Designing a minibinder against a DUF306 domain-containing protein

A phenylalanine on a helix of the target offers its aromatic ring to the binder, at a site otherwise made largely of loops. The target is a DUF306 domain-containing protein from the Bacteroidota/Chlorobiota group, and the binder is a helical protein of 94 residues. Every structure and outcome here is a computer prediction, and none is measured.

Target sequence: MTFPAGRFALLALAFIVAGCSGPGASGGGVLLAGSSWSLERIVYPTGEVARGSGETVAFGADGSLSIASCNTCQGRYRMRGATLSVEEGLGCTRMACPTDAVQLEQFFATDVSVRRDGSYLIVTPEVEAGAASGAPQLILLPTQAPTASN

Starting binder sequence: SERERLEKKVKLGVFLYLKKPSEEVFNILYEYMKMLGLSPKEFKKLLKKKLREILDDAGQEMSKAEVNEIVNQIMRDVFEANGDSSAEKYLGPD

That phenylalanine is the target's Phe107. At the start, the binder's first helix lies against it, the second helix reaches the target's Pro45 and Val127, and the third meets its Arg94, Cys97 and Gln106. Each candidate is made from the best design so far and compared with it.

1. Is complex formation predicted to be favoured or disfavoured by D57E with I74M? Favoured. In the binder's third helix, Glu57 keeps the hydrogen bond that Asp57 makes to the target's Gln106 and adds one from its backbone to the target's Asn71. The longer side chain may let the backbone settle more comfortably. Position 74, in the fourth helix, has no lasting contact before or after, though an indirect contribution is possible. Both replacements are carried forward.

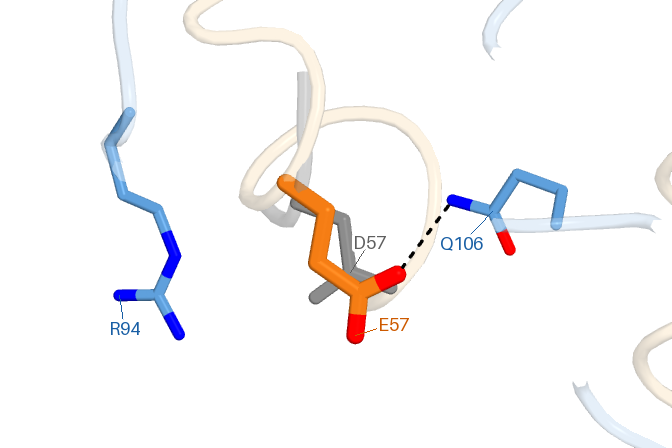
D57E is shown near the target's Arg94 and Gln106, with the old side chain gray, the new one orange and target residues blue. These views use one predicted model apiece and draw its polar contacts as dashes; some don't hold up in repeat predictions, and the text doesn't count them.

2. Is the target expected to be bound less tightly after L16M? Yes, far less tightly. Leu16, in the binder's first helix, rests against the target's Pro136, and with methionine the model cannot place the binder reliably. Both residues are hydrophobic, so the compact, branched shape of leucine probably matters here. Leu16 stays.

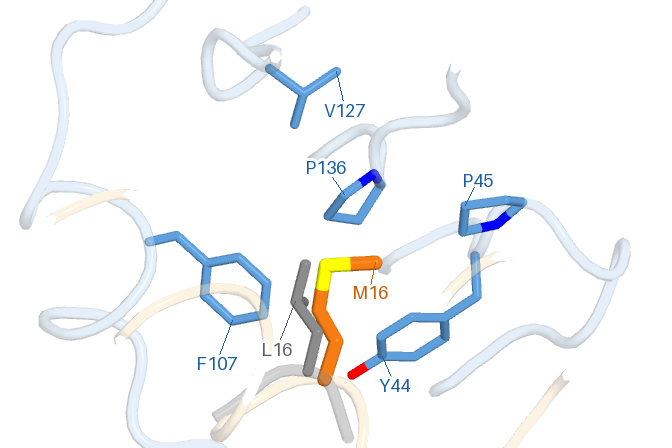
L16M is shown with the target's Tyr44, Phe107 and Pro136.

3. Is a colleague right to expect poorer binding from K11H with F15I? Yes, the prediction is much poorer. In the binder's first helix, Lys11 only grazes the target's Gln106, whereas Phe15 lies against its Gln103, Gln106 and Phe107. The candidate has no dependable bound arrangement. Losing the broad ring is the likelier cause, but the histidine cannot be cleared, and neither replacement is kept.

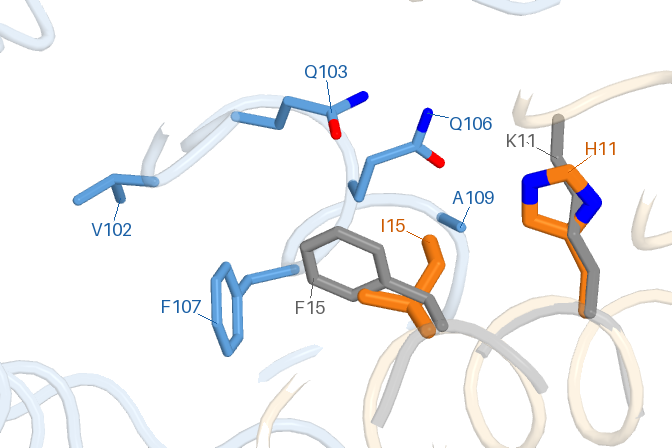
K11H and F15I are laid onto the earlier pose, beside the target's Gln103, Gln106 and Phe107.

4. Is the candidate with K20D and I28S likely to gain or lose affinity? It is predicted to lose a great deal. The binder's loop residue Lys20 touches the target's Tyr44 and forms a salt bridge with its Glu48, while Ile28 in the second helix meets the target's Val127. No convincing complex emerges afterwards. Aspartate would bring like charges together, and serine would strip away hydrophobic surface, so either could be responsible. Both are dropped.

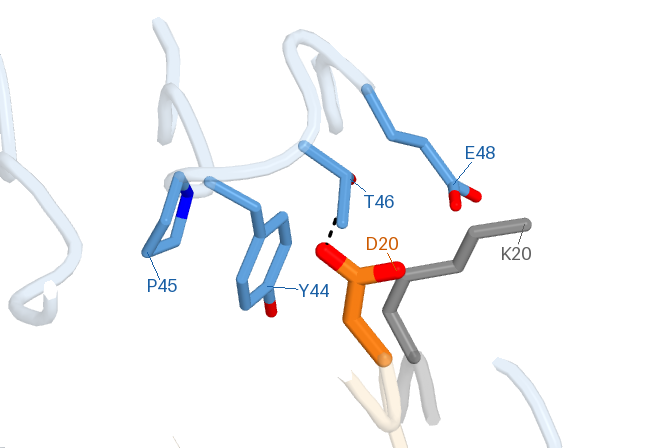
K20D is shown with the target's Tyr44, Pro45, Thr46 and Glu48.

5. Does the model favour or disfavour the complex after F15I with E31H? It strongly disfavours it. The binder again gives up the ring that meets the target's Phe107, this time along with Glu31, which sits in the second helix against the target's Ala129. The binder's placement becomes uncertain. Two setbacks sharing F15I cast suspicion on isoleucine, although neither tests it alone. Phe15 and Glu31 remain.

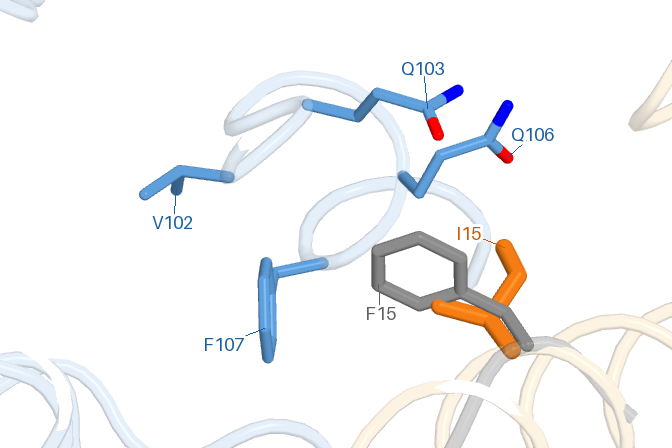
F15I is laid onto the earlier pose, among the target's Val102, Gln103, Gln106 and Phe107.

6. Will the modelled hold on the target be looser after K19R? Yes, much looser. Lys19, at the end of the binder's first helix, lies along the target's Tyr44 and hydrogen-bonds to the backbone of its Ala101. Arginine preserves the charge, yet yields no trustworthy pose. Its wide, flat tip may not fit where lysine's small amine does. Lysine is retained.

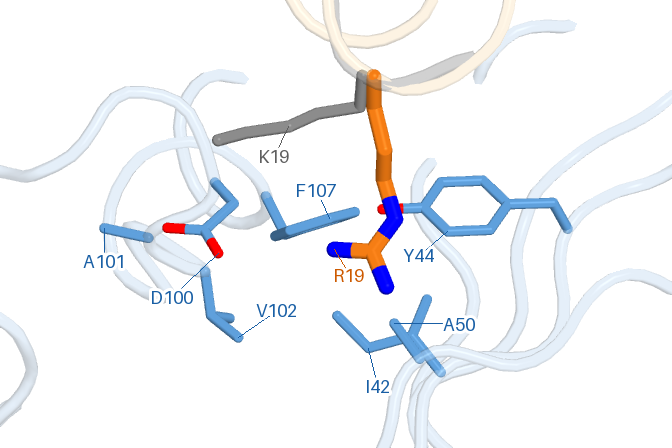
K19R is laid onto the earlier pose, near the target's Tyr44, Asp100, Ala101 and Phe107.

7. Is it true, as a colleague suspects, that K19Q weakens binding? Yes, according to the prediction. The binder's Gln19 still touches the target's Tyr44, but the hydrogen bond to the Ala101 backbone is gone. Elsewhere, the binder's Lys9 loses a salt bridge with the target's Glu128, and its Glu24 leaves the target's Gly134. A shorter, neutral side chain seems able to supply the packing without the polar anchor. The candidate is set aside.

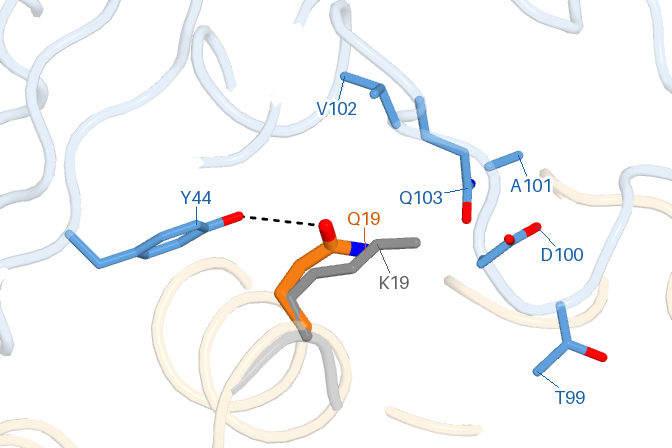
K19Q is shown with the target's Tyr44, Thr99 and Ala101.

8. Should F15W be expected to gain or lose affinity? It is expected to lose heavily. Tryptophan keeps the binder's position 15 aromatic, but the model finds no secure placement. This replacement comes alone, so the position clearly matters in its own right. Together with the isoleucine candidates, it suggests that the surface formed by the target's Gln103, Gln106 and Phe107 suits the size and shape of one flat ring. Phe15 stays.

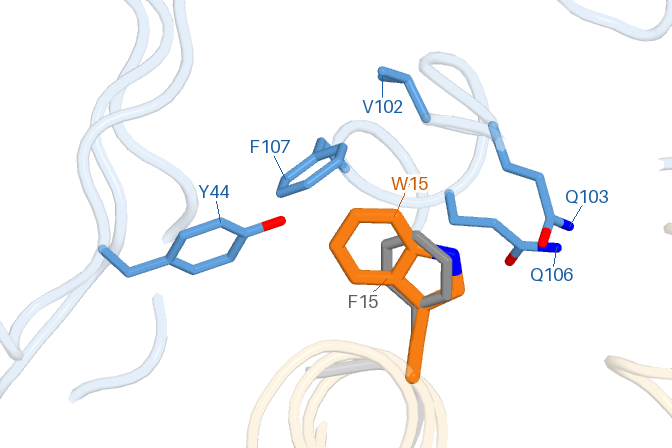
F15W is laid onto the earlier pose, beside the target's Gln103, Gln106 and Phe107.

9. Is the computed complex favoured or disfavoured by K19N? Strongly disfavoured. The binder's Asn19 only brushes the target's Tyr44 and Phe107 and makes no hydrogen bond to its Ala101. Asparagine is shorter than glutamine and fares worse still. With the arginine result, this points to a need for both reach and a slender charged tip, and Lys19 is kept.

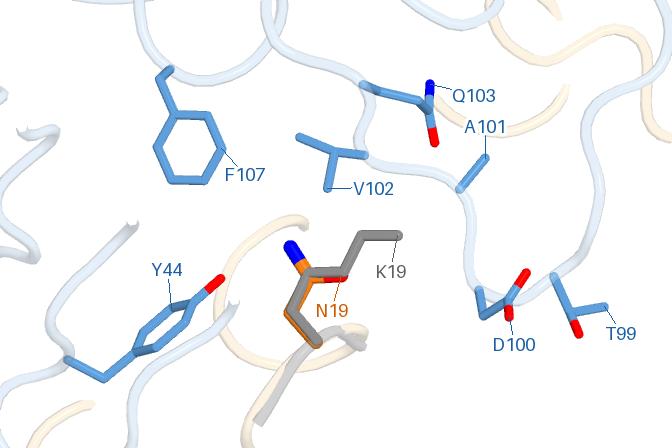
K19N is shown with the target's Tyr44, Ala101 and Phe107.

10. Is the target predicted to be held less tightly after K20H with A58S? No, more tightly. The binder's His20 still lies against the target's Tyr44 and Glu48, though the salt bridge goes. In the third helix, Ser58 preserves alanine's packing and backbone-to-backbone hydrogen bond with the target's Cys97. The binder's Leu16 and Ile28 gain contacts with the target's Tyr44 and Ala131 respectively, while its Glu24 leaves Pro45. A small shift in seating may explain the gain, which cannot be assigned to either replacement. Both are carried forward.

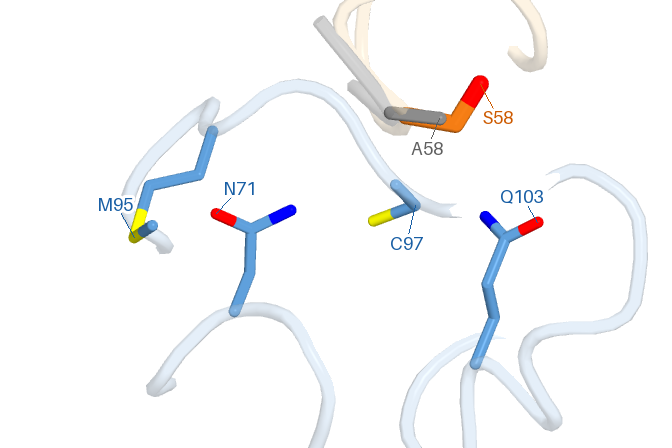
A58S is shown with the target's Asn71, Met95, Cys97 and Gln103.

11. Would a colleague be right that S22Q with S58I binds more poorly? Yes, far more poorly in the model. The binder's loop residue Ser22 scarcely meets the target's Thr46, whereas Ser58 sits backbone to backbone with its Cys97. The candidate finds no reliable pose. So close an approach accommodates alanine and serine but may leave no room for branched isoleucine, although Gln22 could contribute too. Both serines remain.

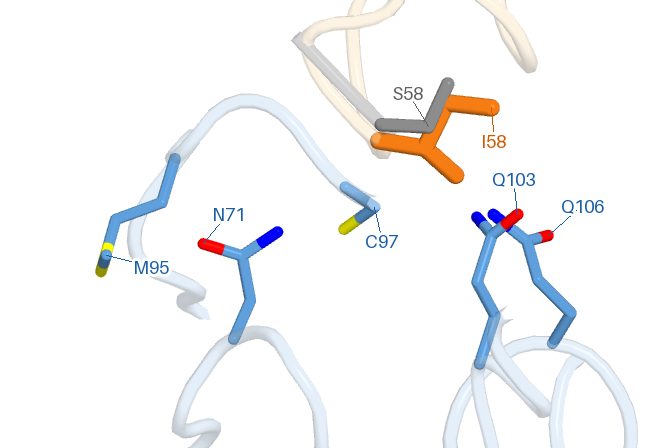
S58I is laid onto the earlier pose, near the target's Asn71, Met95 and Cys97.

12. Is I28L likely to raise or lower affinity? It is predicted to raise it. In the current complex, the binder's Ile28 touches the target's Ala131 and Gly134. Leucine keeps both contacts and also reaches the target's Val127. The two side chains are the same size, so moving the branch one carbon outward probably gives a better fit to this nonpolar part of the loop. Leu28 is adopted.

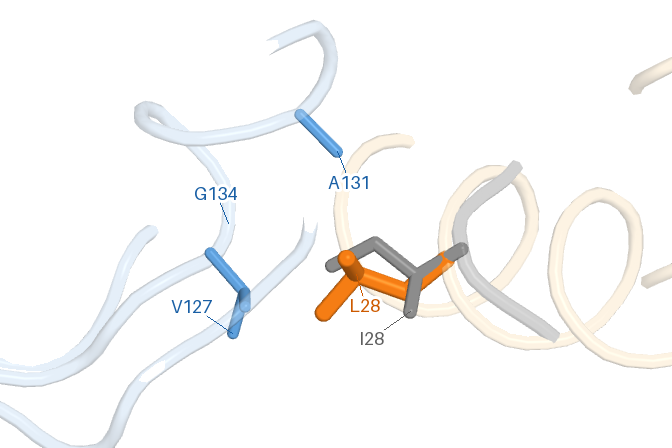
I28L is shown with the target's Val127, Ala131 and Gly134.

13. Do Y32L and E57D together favour or disfavour the modelled complex? They disfavour it greatly. In the binder's second helix, Tyr32 rests on the target's Glu128, which Leu32 hardly reaches, and the binder's Leu28 also loses the target's Gly134. Asp57 keeps the hydrogen bonds to the target's Asn71 and Gln106, so the Asn71 bond does not require glutamate. The contacts implicate the lost tyrosine, but the earlier gain with Glu57 leaves the reversal under suspicion as well. Neither is kept.

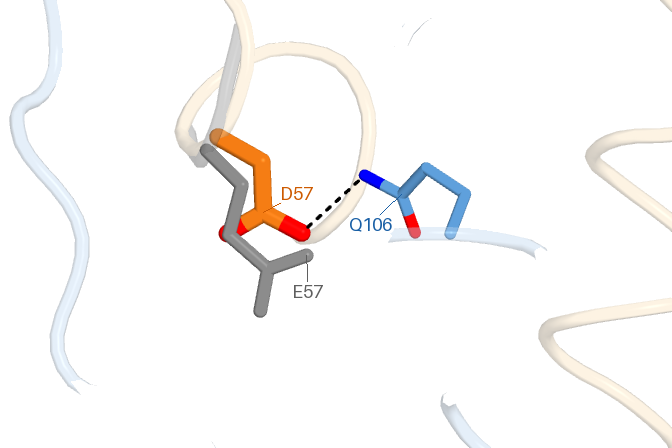
E57D is shown with the target's Gln106.

14. Is a looser complex expected from D56Q with E57F? Yes, the predicted binding is weaker. The binder's Gln56 touches the target's Arg94 without aspartate's salt bridge. Phe57 keeps the backbone bond to the target's Asn71 and meets its Cys92, but cannot hydrogen-bond to Gln106. The binder also loses Ser58's packing and Gln60's hydrogen bond at the target's Cys97, and Lys19's bond to the target's Thr99 backbone. One new nonpolar contact apparently cannot repay these losses, and both acidic residues stay.

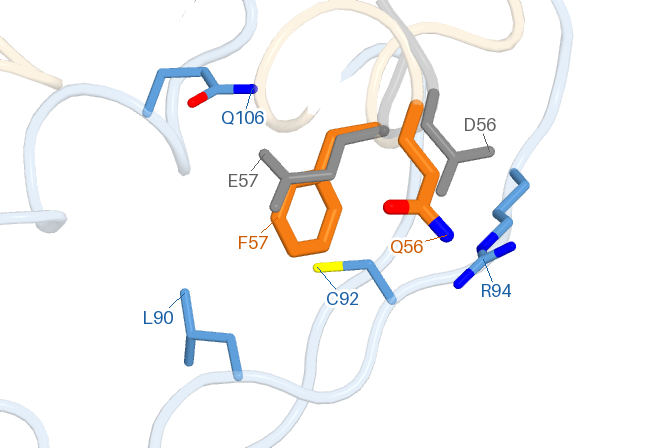
D56Q and E57F are shown with the target's Cys92, Arg94 and Gln106.

15. Is it true, as a colleague thinks, that G13L makes a poorer binder? No, it is computed to bind more strongly. Gly13, in the binder's first helix, has no persistent contact, whereas leucine reaches the target's Val127. The binder's Leu12 now meets the target's Phe107. Its Lys9 trades the Glu128 salt bridge and packing against Thr110 for hydrogen bonds to the target's Thr110 and Glu126 backbone, and its Met35 leaves Glu128. Leucine plausibly fills a gap while steadying the helix, and it is carried forward.

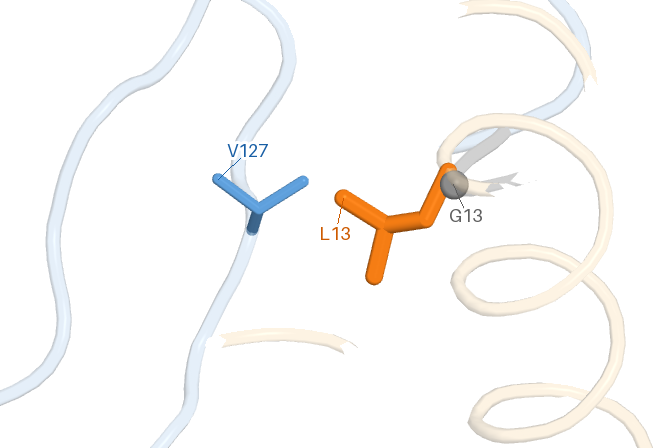
G13L is shown with the target's Val127.

16. Is the candidate with S22M and E24W likely to gain or lose affinity? Likely neither, as the predicted affinity is about the same. The binder's Met22 makes firmer contact with the target's Thr46, and Trp24 adds the target's Pro136 to glutamate's contacts with Pro45 and Gly134. The binder's His20 gains a hydrogen bond to the target's Glu48. However, its Leu16 and Lys19 both leave the target's Tyr44, and its Leu28 leaves Ser133. Gains and losses seem to cancel, so the best design so far stands.

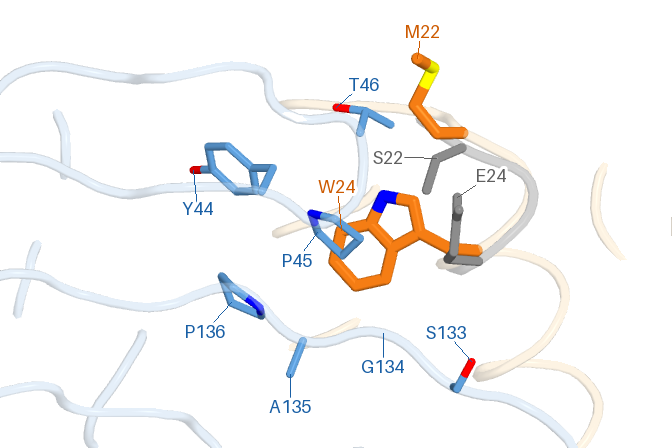
S22M and E24W are shown with the target's Pro45, Thr46, Gly134 and Pro136.

17. Is complex formation predicted to be favoured or disfavoured by L28F with D56E? Heavily disfavoured. The binder's Phe28 keeps the target's Val127 but exchanges Ala132 and Ser133 for Glu128, while Glu56 preserves the packing and salt bridge with the target's Arg94. The binder's Leu12 and Leu16 both lose the target's Phe107, and its Lys9 loses the bond to Thr110. The larger ring may prise the first helix away, though its effect is not isolated. Both replacements are discarded.

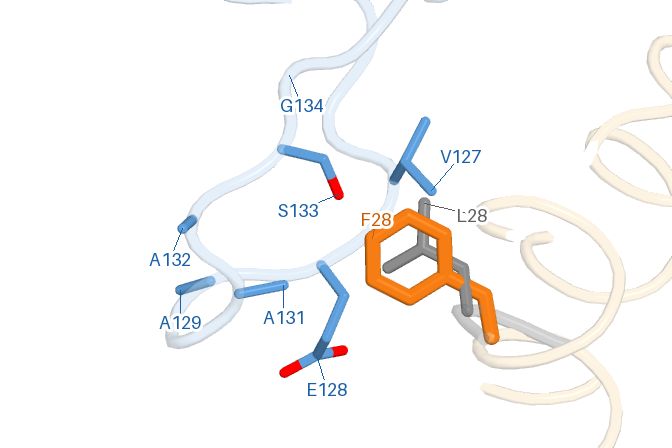
L28F is shown with the target's Val127, Glu128, Ala132 and Ser133.

The best design overall is candidate 15, which carries G13L, K20H, I28L, D57E, A58S and I74M. It is predicted to bind far better than the starting design, and its interface is modelled with confidence.

Final binder sequence: SERERLEKKVKLLVFLYLKHPSEEVFNLLYEYMKMLGLSPKEFKKLLKKKLREILDESGQEMSKAEVNEIVNQMMRDVFEANGDSSAEKYLGPD

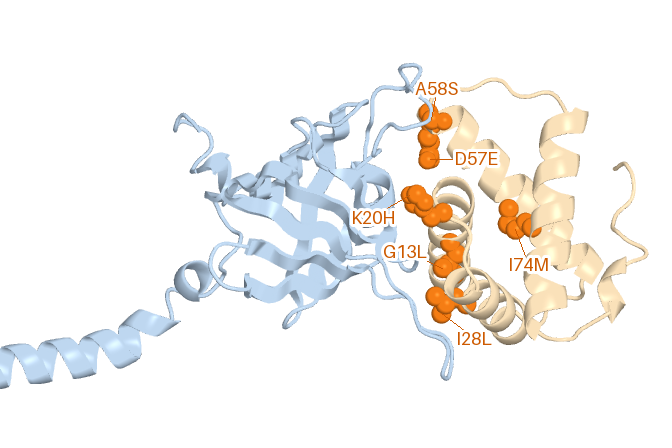
The final complex is shown with the target pale blue, the binder pale orange and the side chains that differ from the start as orange spheres.

The predictions favour a closely fitted hydrophobic face around the target's Phe107, supplied by the binder's Leu12, Phe15 and Leu16. Leucines at binder positions 13 and 28 extend that face to the target's Val127, with Tyr32 alongside. At the target's Tyr44, they favour the binder's Lys19, long and slim enough to bond to the target's backbone at Thr99 and Ala101. The neighbouring binder position 20 can take histidine and do without a salt bridge.

On the third helix, the favoured designs have acidic residues at 56 and 57, facing the target's Arg94 and Gln106, and a small residue at 58 against its Cys97. The predictions argue against methionine at binder position 16, tryptophan at 15, and arginine, glutamine or asparagine at 19. Less certainly, since these come in pairs, they warn against isoleucine at 15 or 58, aspartate at 20, serine or phenylalanine at 28, and leucine at 32. In these models, extra bulk pays where it fills a gap and leaves the central contacts in place.